An exposed phenylalanine, sitting on a helix among leucines and a glutamine, marks one end of this site on a BEN domain-containing protein from Strongylidae. From there the surface runs across an acidic stretch and a loop to a helix where leucine and valines lie between arginines. The binder is a nanobody, numbered sequentially along its chain rather than by an antibody scheme. All structures and outcomes here are computed, not measured.

Target sequence: MTGKETSNEYVEYDTSDEIDTKTGIVAGDTDNEVIKRLTAIETKLSVMEERLSRVEHMEEMLAEILRRLPATDTGEIRYTHTSPEFVAQLRTLKGSNVTQFALDLEAEIYKDDASELDLPVERRLKTKDKVIFLRQCVNEYYSVPQHLKEATWKRVREALDSRVRRLRKRVRDVQGNPSSQSNLPDGLNF

Starting nanobody: EVQLVESGGGLVQAGGSLRLSCAASGSISNILTRRWYRQAPGKQRELVASIFSSGSKIYVDSVKGRFTISRDNAENTLYLQMNSLKPEDTAVYYCWDLLFGPGSSSYWGQGTQVTVSS

Computed backbone of the complex, before any changes:
Amino acid sequence: MTGKETSNEYVEYDTSDEIDTKTGIVAGDTDNEVIKRLTAIETKLSVMEERLSRVEHMEEMLAEILRRLPATDTGEIRYTHTSPEFVAQLRTLKGSNVTQFALDLEAEIYKDDASELDLPVERRLKTKDKVIFLRQCVNEYYSVPQHLKEATWKRVREALDSRVRRLRKRVRDVQGNPSSQSNLPDGLNF
Amino acid sequence: EVQLVESGGGLVQAGGSLRLSCAASGSISNILTRRWYRQAPGKQRELVASIFSSGSKIYVDSVKGRFTISRDNAENTLYLQMNSLKPEDTAVYYCWDLLFGPGSSSYWGQGTQVTVSS
Repeated sequence: MTGKETSNEYVEYDTSDEIDTKTGIVAGDTDNEVIKRLTAIETKLSVMEERLSRVEHMEEMLAEILRRLPATDTGEIRYTHTSPEFVAQLRTLKGSNVTQFALDLEAEIYKDDASELDLPVERRLKTKDKVIFLRQCVNEYYSVPQHLKEATWKRVREALDSRVRRLRKRVRDVQGNPSSQSNLPDGLNF
Repeated sequence: EVQLVESGGGLVQAGGSLRLSCAASGSISNILTRRWYRQAPGKQRELVASIFSSGSKIYVDSVKGRFTISRDNAENTLYLQMNSLKPEDTAVYYCWDLLFGPGSSSYWGQGTQVTVSS
């Protein structure tokens, strides 16, 4: 509360001096009043357009920020891309190796749509549900305590992204220089 | 980019064995996961066995101990050894590969029929 917000008082439209009864209005005066009101409306629309433009820019910035924030995994796991039995089998096979568990589970959940599998995890905008599921499975199947969930996910994400970087380089090398292609083992060198 | 061709299906008596093969051709340096699926008449296609690039193997419960998935990376061939076959194993068996790369894709073979008579 300003106590004195006087700035708008200084801009005053006074086109109807002493016309309280509004009798005998001349057509020229009416046209001038209409023009003033149309101009005011146009000014307000321009301000609204600029505000909308700023809102749209803020929405783009917020979308970028949300894309870069780690996902929250407080919900119950929903098994839409694989079965609980599959994940349990994989957990057993990998033992304490959470990064290998995550790498193989990633391949499973992308079996139906692998289009974003070659992107860094944080850039997978179409398959965020798969990334959330992967994080939920890591936390649940490895009983990750709350205070370690971010650190564990950072390790897992780096392992996933490292595979993406190695594979992207290998694909570039094959496409740019096919004669340099070697018969690499299937394992860790994708 | 990758073509998958299954072979080794056929008619076999209950208790018998078959070995399915899946030959992969084309660019194979980026295969991430390989699998066998099957589809019985009137049913949805189901996973039978999976082998990951790590060498880990996963089986559906109904085939554990009877089926073995394996691969020969030098020949780009995936195998399914099926022992102690039962009539409920009757299905078309499909080979499936997941590739990793730009526009990553999965590829299916055409299928091979396995019929187990009682």

At the start, the binder's CDR2 covers that phenylalanine, target Phe86, with Phe52 and Ile58, while its Ser54 and Ser56 hydrogen-bond to target Lys94. Binder Arg35 forms a salt bridge with target Glu108, and CDR3 reaches target Val164, Leu167 and Val171.

For p.Lys57Ile/p.Pro102Leu, the model expects binding to fall sharply. Binder position 57 in CDR2 only grazes target Leu93 with either side chain, and position 102 in CDR3 rests on target Val171 as proline or leucine. Binder Gly103 even gains a backbone hydrogen bond to target Asp118, so the contacts do not explain the loss.

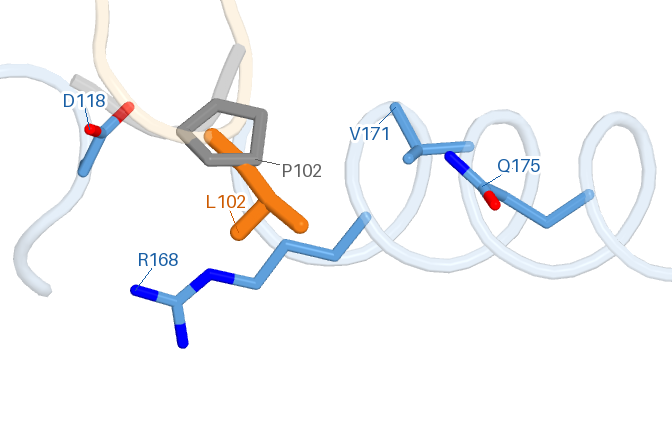
The p.Pro102Leu mutation near target Asp118, Arg168 and Val171, with the old side chain gray, the new one orange and target residues blue. Only one of the repeated predictions is pictured each time, with dashes for its possible hydrogen bonds; the text goes by what most predictions agree on, which may be fewer bonds.

After p.Phe52Tyr/p.Ile58Phe, the predicted affinity is much lower. In the starting design, Phe52 lies against target Phe86 and Asp104, and Ile58 against target Phe86, Gln89, Leu90 and Leu93. The variant cannot be placed reliably. Enlarging both residues may crowd their shared patch, but there are no trustworthy contacts to check.

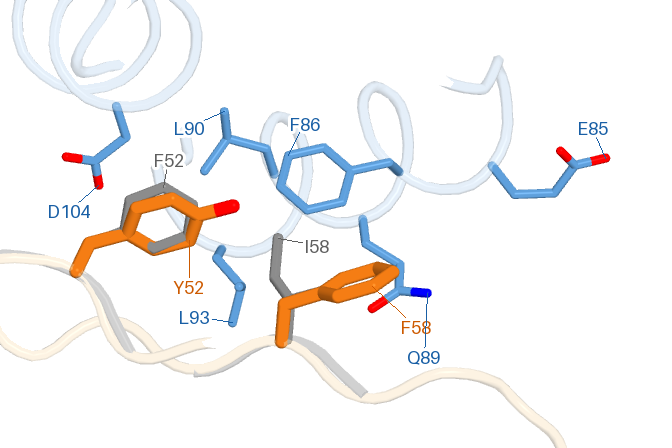
The p.Phe52Tyr/p.Ile58Phe variant laid onto the earlier pose, near target Phe86, Leu90 and Asp104.

With p.Gly103Pro/p.Ser106Ala, the binder appears in the model to hold the target more tightly, and this becomes the running best. Both CDR3 positions stay peripheral: 103 brushes target Asp118, and 106 brushes target Lys111 and now Ala114. Such light contacts explain little. Proline may stiffen the loop, though the two mutations cannot be separated.

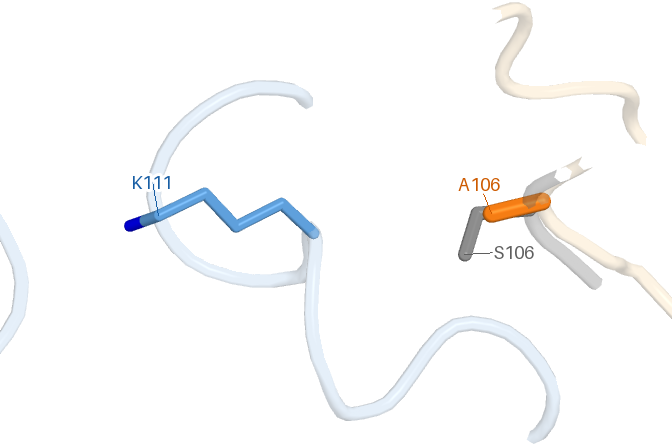
The p.Ser106Ala mutation beside target Lys111.

For p.Ile58Leu/p.Phe100Tyr/p.Pro102Gly, binding is expected to drop steeply, and no dependable pose emerges. The variant alters Ile58 on the target's Phe86 patch and Phe100 on target Leu117, Val164 and Leu167, and replaces a rigid proline with flexible glycine. Any of these could be responsible.

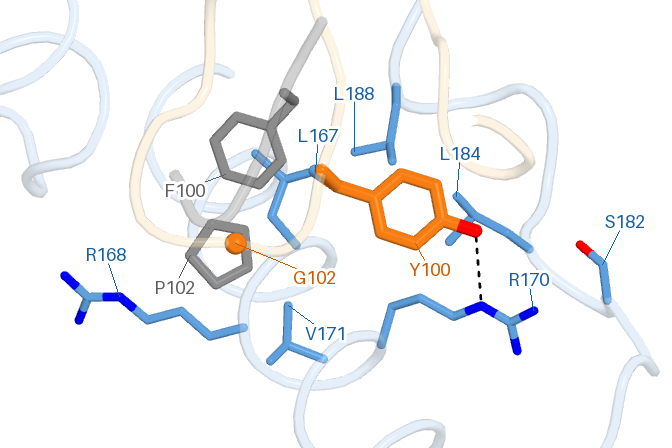
The p.Phe100Tyr/p.Pro102Gly mutations with target Leu167, Arg168 and Val171.

After p.Phe100Tyr alone, the computed affinity is lower. The ring keeps target Leu167 but trades Leu117 and Val164 for Arg163, while binder Leu32 loses its own packing on Arg163. The likely reading is that a hydroxyl suits this nonpolar hollow poorly and shifts the ring.

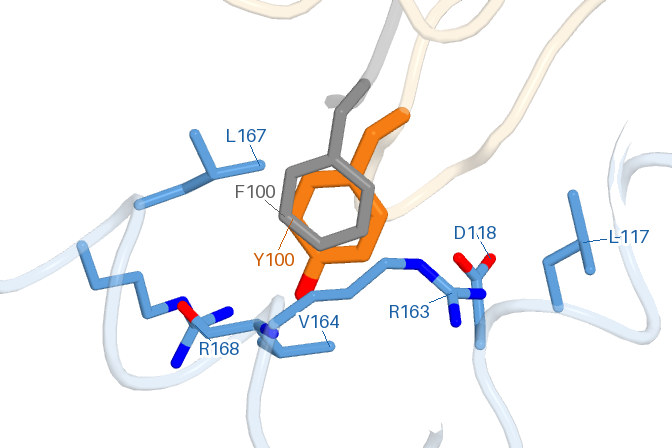
The p.Phe100Tyr mutation among target Leu117, Arg163, Val164 and Leu167.

With p.Gly101Ala/p.Pro102Arg/p.Ala106Ser, the modelled binder appears to grip far less tightly. Where Pro102 skimmed target Asp118 and Val171, the arginine approaches target Arg168 and Arg172, so charge repulsion is a plausible cause. Positions 101 and 106 remain marginal. Binder Ser104 gains a backbone hydrogen bond with target Ser115, but binder Ser54 loses its bond to target Asp104.

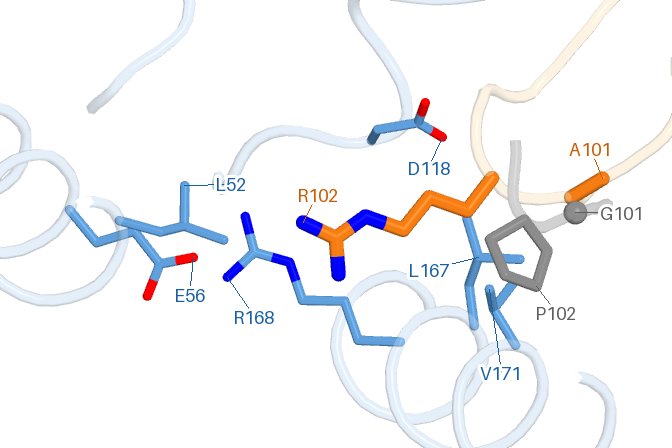
The p.Gly101Ala/p.Pro102Arg mutations near target Asp118, Arg168 and Val171, with the old binder laid onto the new pose.

For p.Thr33Leu, the model expects binding to rise, and the leucine joins the running best. This CDR1 threonine hardly reached target Ala107, whereas leucine packs against it, and binder Phe52 gains contact with target Glu108. An alanine leaves room above the helix, which the longer nonpolar side chain probably fills.

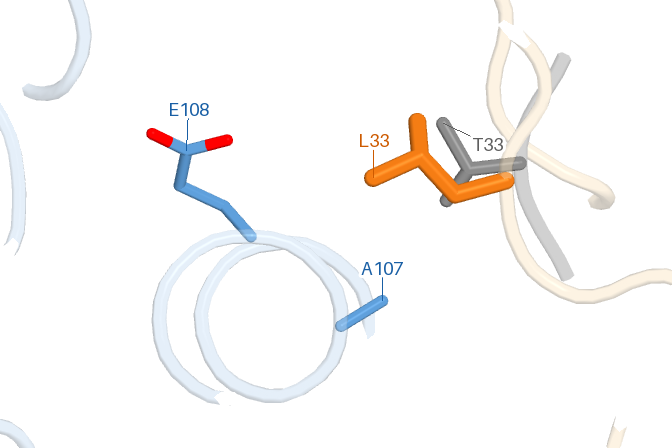
The p.Thr33Leu mutation beside target Ala107 and Glu108.

After p.Leu33Ser/p.Pro102Gly, the predicted affinity is far lower, with no reliable placement on the target. Serine gives up the bulk that covered target Ala107, and glycine the ring that lay on target Val171. Both variants containing Gly102 lack a credible pose, which casts suspicion on it without isolating it.

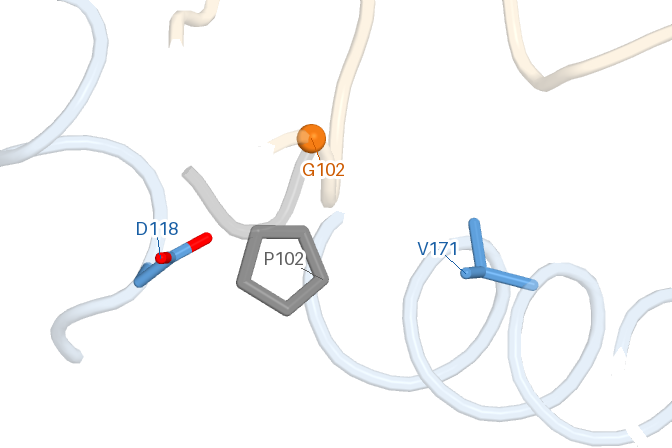
The p.Pro102Gly mutation near target Asp118 and Val171.

With p.Leu33Phe/p.Ile58Phe/p.Tyr59Ser, the binder is predicted to bind less tightly. Both rings find room: Phe33 contacts target Ala107 and Glu108, and Phe58 keeps the isoleucine's partners. However, the backbone hydrogen bond from binder position 59 to target Gln89 disappears, as does the packing of binder Leu98 on target Ala114. The extra bulk may shift how the loops sit.

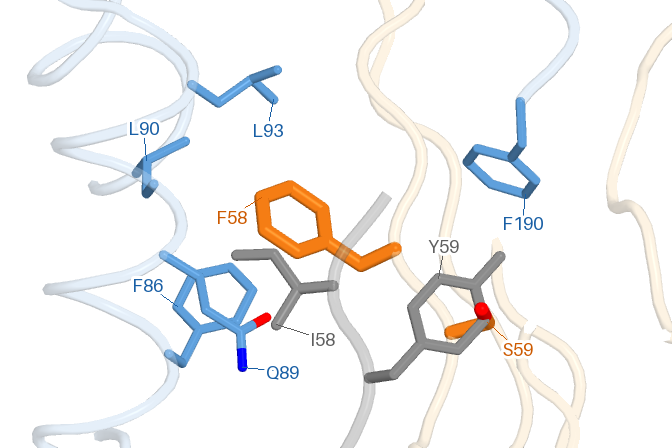
The p.Ile58Phe/p.Tyr59Ser mutations with target Phe86, Gln89, Leu90 and Leu93.

For p.Phe52Asn/p.Ile58Val/p.Ala106Gln, the calculation points to a large fall in binding. Asn52 retains only target Asp104, letting go of Phe86, Ala107 and Glu108, and the shorter Val58 no longer reaches target Leu90 or Leu93. Gln106 stays at the rim, while binder Leu98 loses target Ala107 and Leu117. Reduced nonpolar burial is the natural inference.

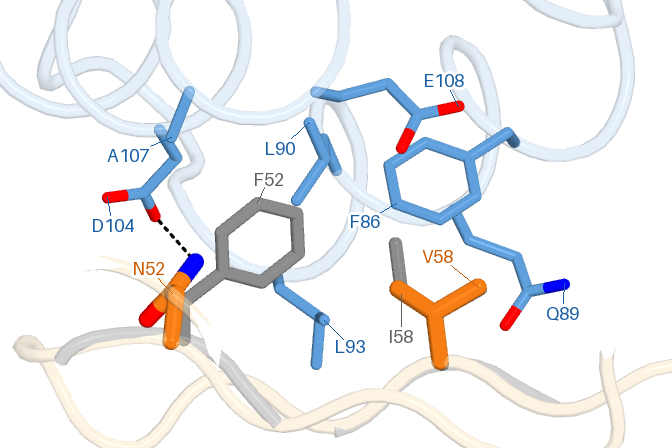
The p.Phe52Asn/p.Ile58Val mutations facing target Phe86, Leu90, Leu93 and Asp104.

After p.Ile31Leu/p.Leu33Ile, the modelled affinity is much lower. Position 31 loses only a glancing contact with target Phe190, and Ile33 still meets target Ala107, but other residues shift. Binder Asn30 loses its hydrogen bond to target Arg170, binder Leu32 leaves target Arg163, which Phe100 picks up, and Phe52 leaves target Ala107. Moving a side-chain branch point may be enough to reshape CDR1.

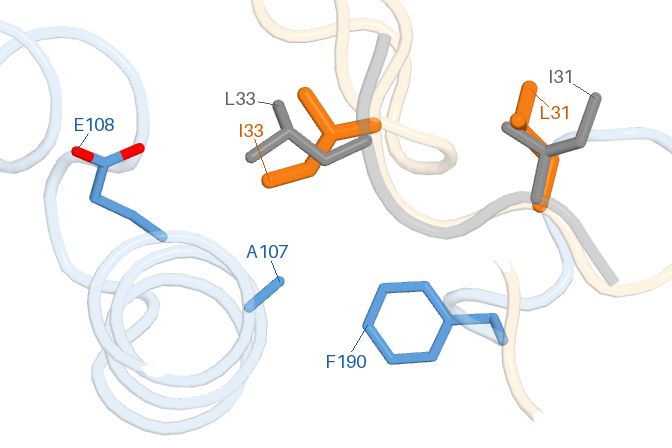
The p.Ile31Leu/p.Leu33Ile mutations near target Ala107, Glu108 and Phe190.

With p.Asn30Ser/p.Gly101Ser, the binder appears in the prediction to bind about as tightly, and the running best stands. Asn30 packed against target Leu167 and hydrogen-bonded to Arg170, both of which serine merely skims. Ser101 stays marginal near target Val171, and binder Leu32 again leaves target Arg163. These CDR1 contacts therefore seem dispensable, and their loss alone probably does not explain the previous variant.

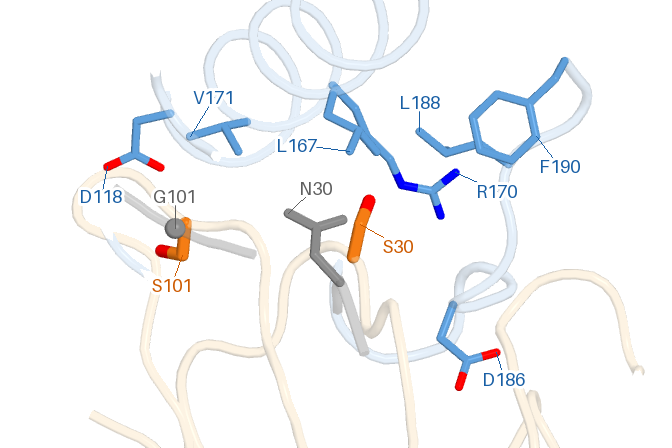
The p.Asn30Ser/p.Gly101Ser mutations near target Leu167, Arg170 and Val171.

For p.Ser53Thr/p.Ile58Gln/p.Gly101Glu, the model expects a steep decline in binding. Gln58 hydrogen-bonds to target Gln89 and the backbone of Phe86, but abandons Leu90 and Leu93. Position 53 moves from target Phe190 to Leu188, and Glu101 finds no stable partner. Binder Phe52 also loses target Ala107 and Glu108, and the Tyr59 backbone bond goes. The new polar bonds seem a poor exchange for the lost packing.

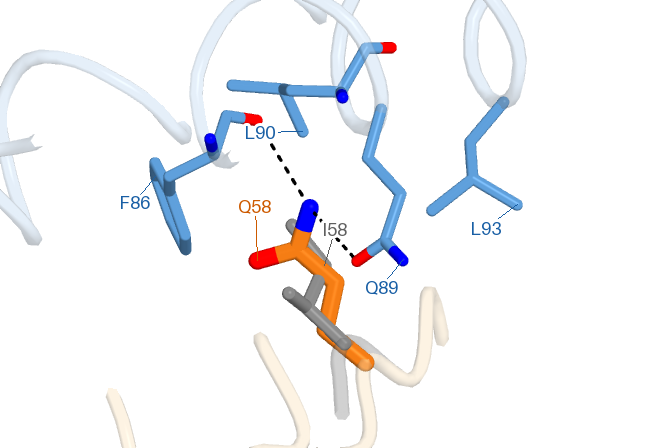
The p.Ile58Gln mutation facing target Phe86, Gln89, Leu90 and Leu93.

After p.Ser29Glu/p.Trp96Glu/p.Phe100Lys, the computed affinity is far lower. Glu29 loses the serine's slight contacts with target Arg170 and Phe190, and binder Asn30 loses its hydrogen bond. Glu96 only grazes target Lys111, where tryptophan packed, despite the complementary charge. Lys100 keeps target Leu167 but not Val164, and its charge is probably unwelcome on a nonpolar patch flanked by arginines.

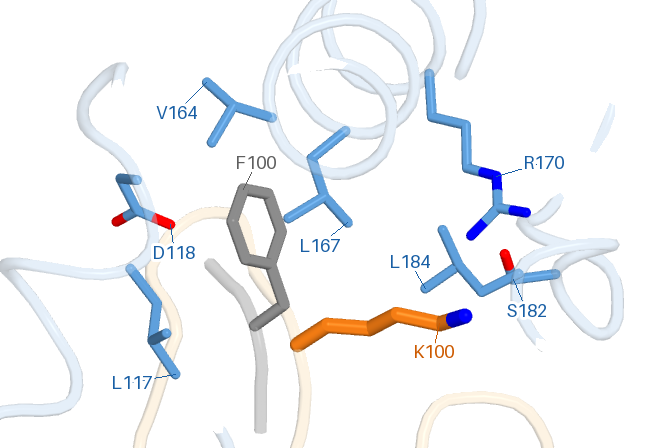
The p.Phe100Lys mutation near target Val164, Leu167 and Arg170.

With p.Leu99Ile/p.Pro102Leu/p.Ser105Lys, the binder is predicted to bind more tightly, giving a new running best. Position 99 has no persistent target contact either way, and 105 only brushes target Ala114. Leu102 extends the proline's packing on target Val171 to Asp118 and Arg168, and binder Ser29 and Phe100 also close onto Val171, although Tyr59 loses its backbone bond to target Gln89. Fuller burial of Val171 is a plausible explanation. Yet Leu102 was also in the much poorer first variant, so any benefit may depend on the accompanying residues.

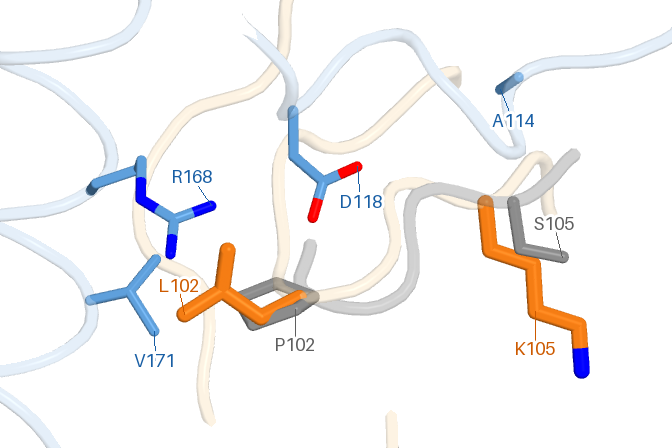
The p.Pro102Leu/p.Ser105Lys mutations with target Ala114, Asp118, Arg168 and Val171.

That variant is the best overall, carrying p.Thr33Leu/p.Leu99Ile/p.Pro102Leu/p.Gly103Pro/p.Ser105Lys/p.Ser106Ala. Its interface is modelled with confidence, and its predicted binding is far stronger than that of the starting nanobody.

Final nanobody: EVQLVESGGGLVQAGGSLRLSCAASGSISNILLRRWYRQAPGKQRELVASIFSSGSKIYVDSVKGRFTISRDNAENTLYLQMNSLKPEDTAVYYCWDLIFGLPSKAYWGQGTQVTVSS

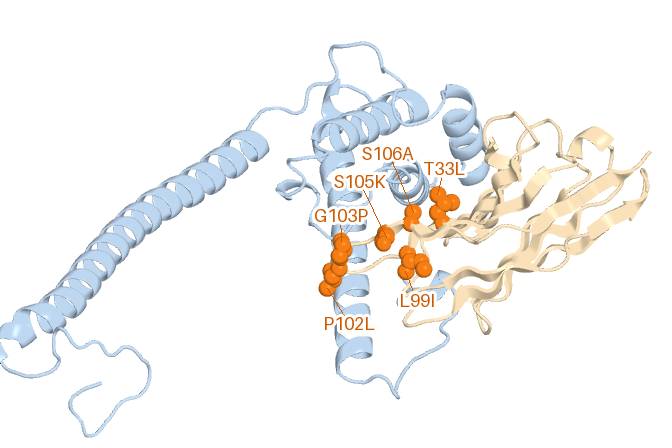
The whole final complex, with the target pale blue, the binder pale orange and side chains that differ from the start as orange spheres.

For this target, the predictions favor well-fitted nonpolar side chains across the site. Binder Phe52 and Ile58 cover the target's Phe86 patch, Leu33 and Leu98 cover target Ala107, and Trp96 lies on target Lys111. Binder Phe100 sits against target Val164 and Leu167, with leucine or proline at 102 on target Val171. The final model also retains the Arg35 salt bridge to target Glu108 and the CDR2 serines' hydrogen bonds to target Lys94 and Asp104, though none of these binder residues was varied.

The firmest preferences, from single mutations, are leucine over threonine at 33 and phenylalanine over tyrosine at 100. Combined mutations argue more tentatively against smaller or polar residues at 52 and 58, extra bulk at 58, glycine at 102, and positive charge at 100 or 102, close to the target's arginines.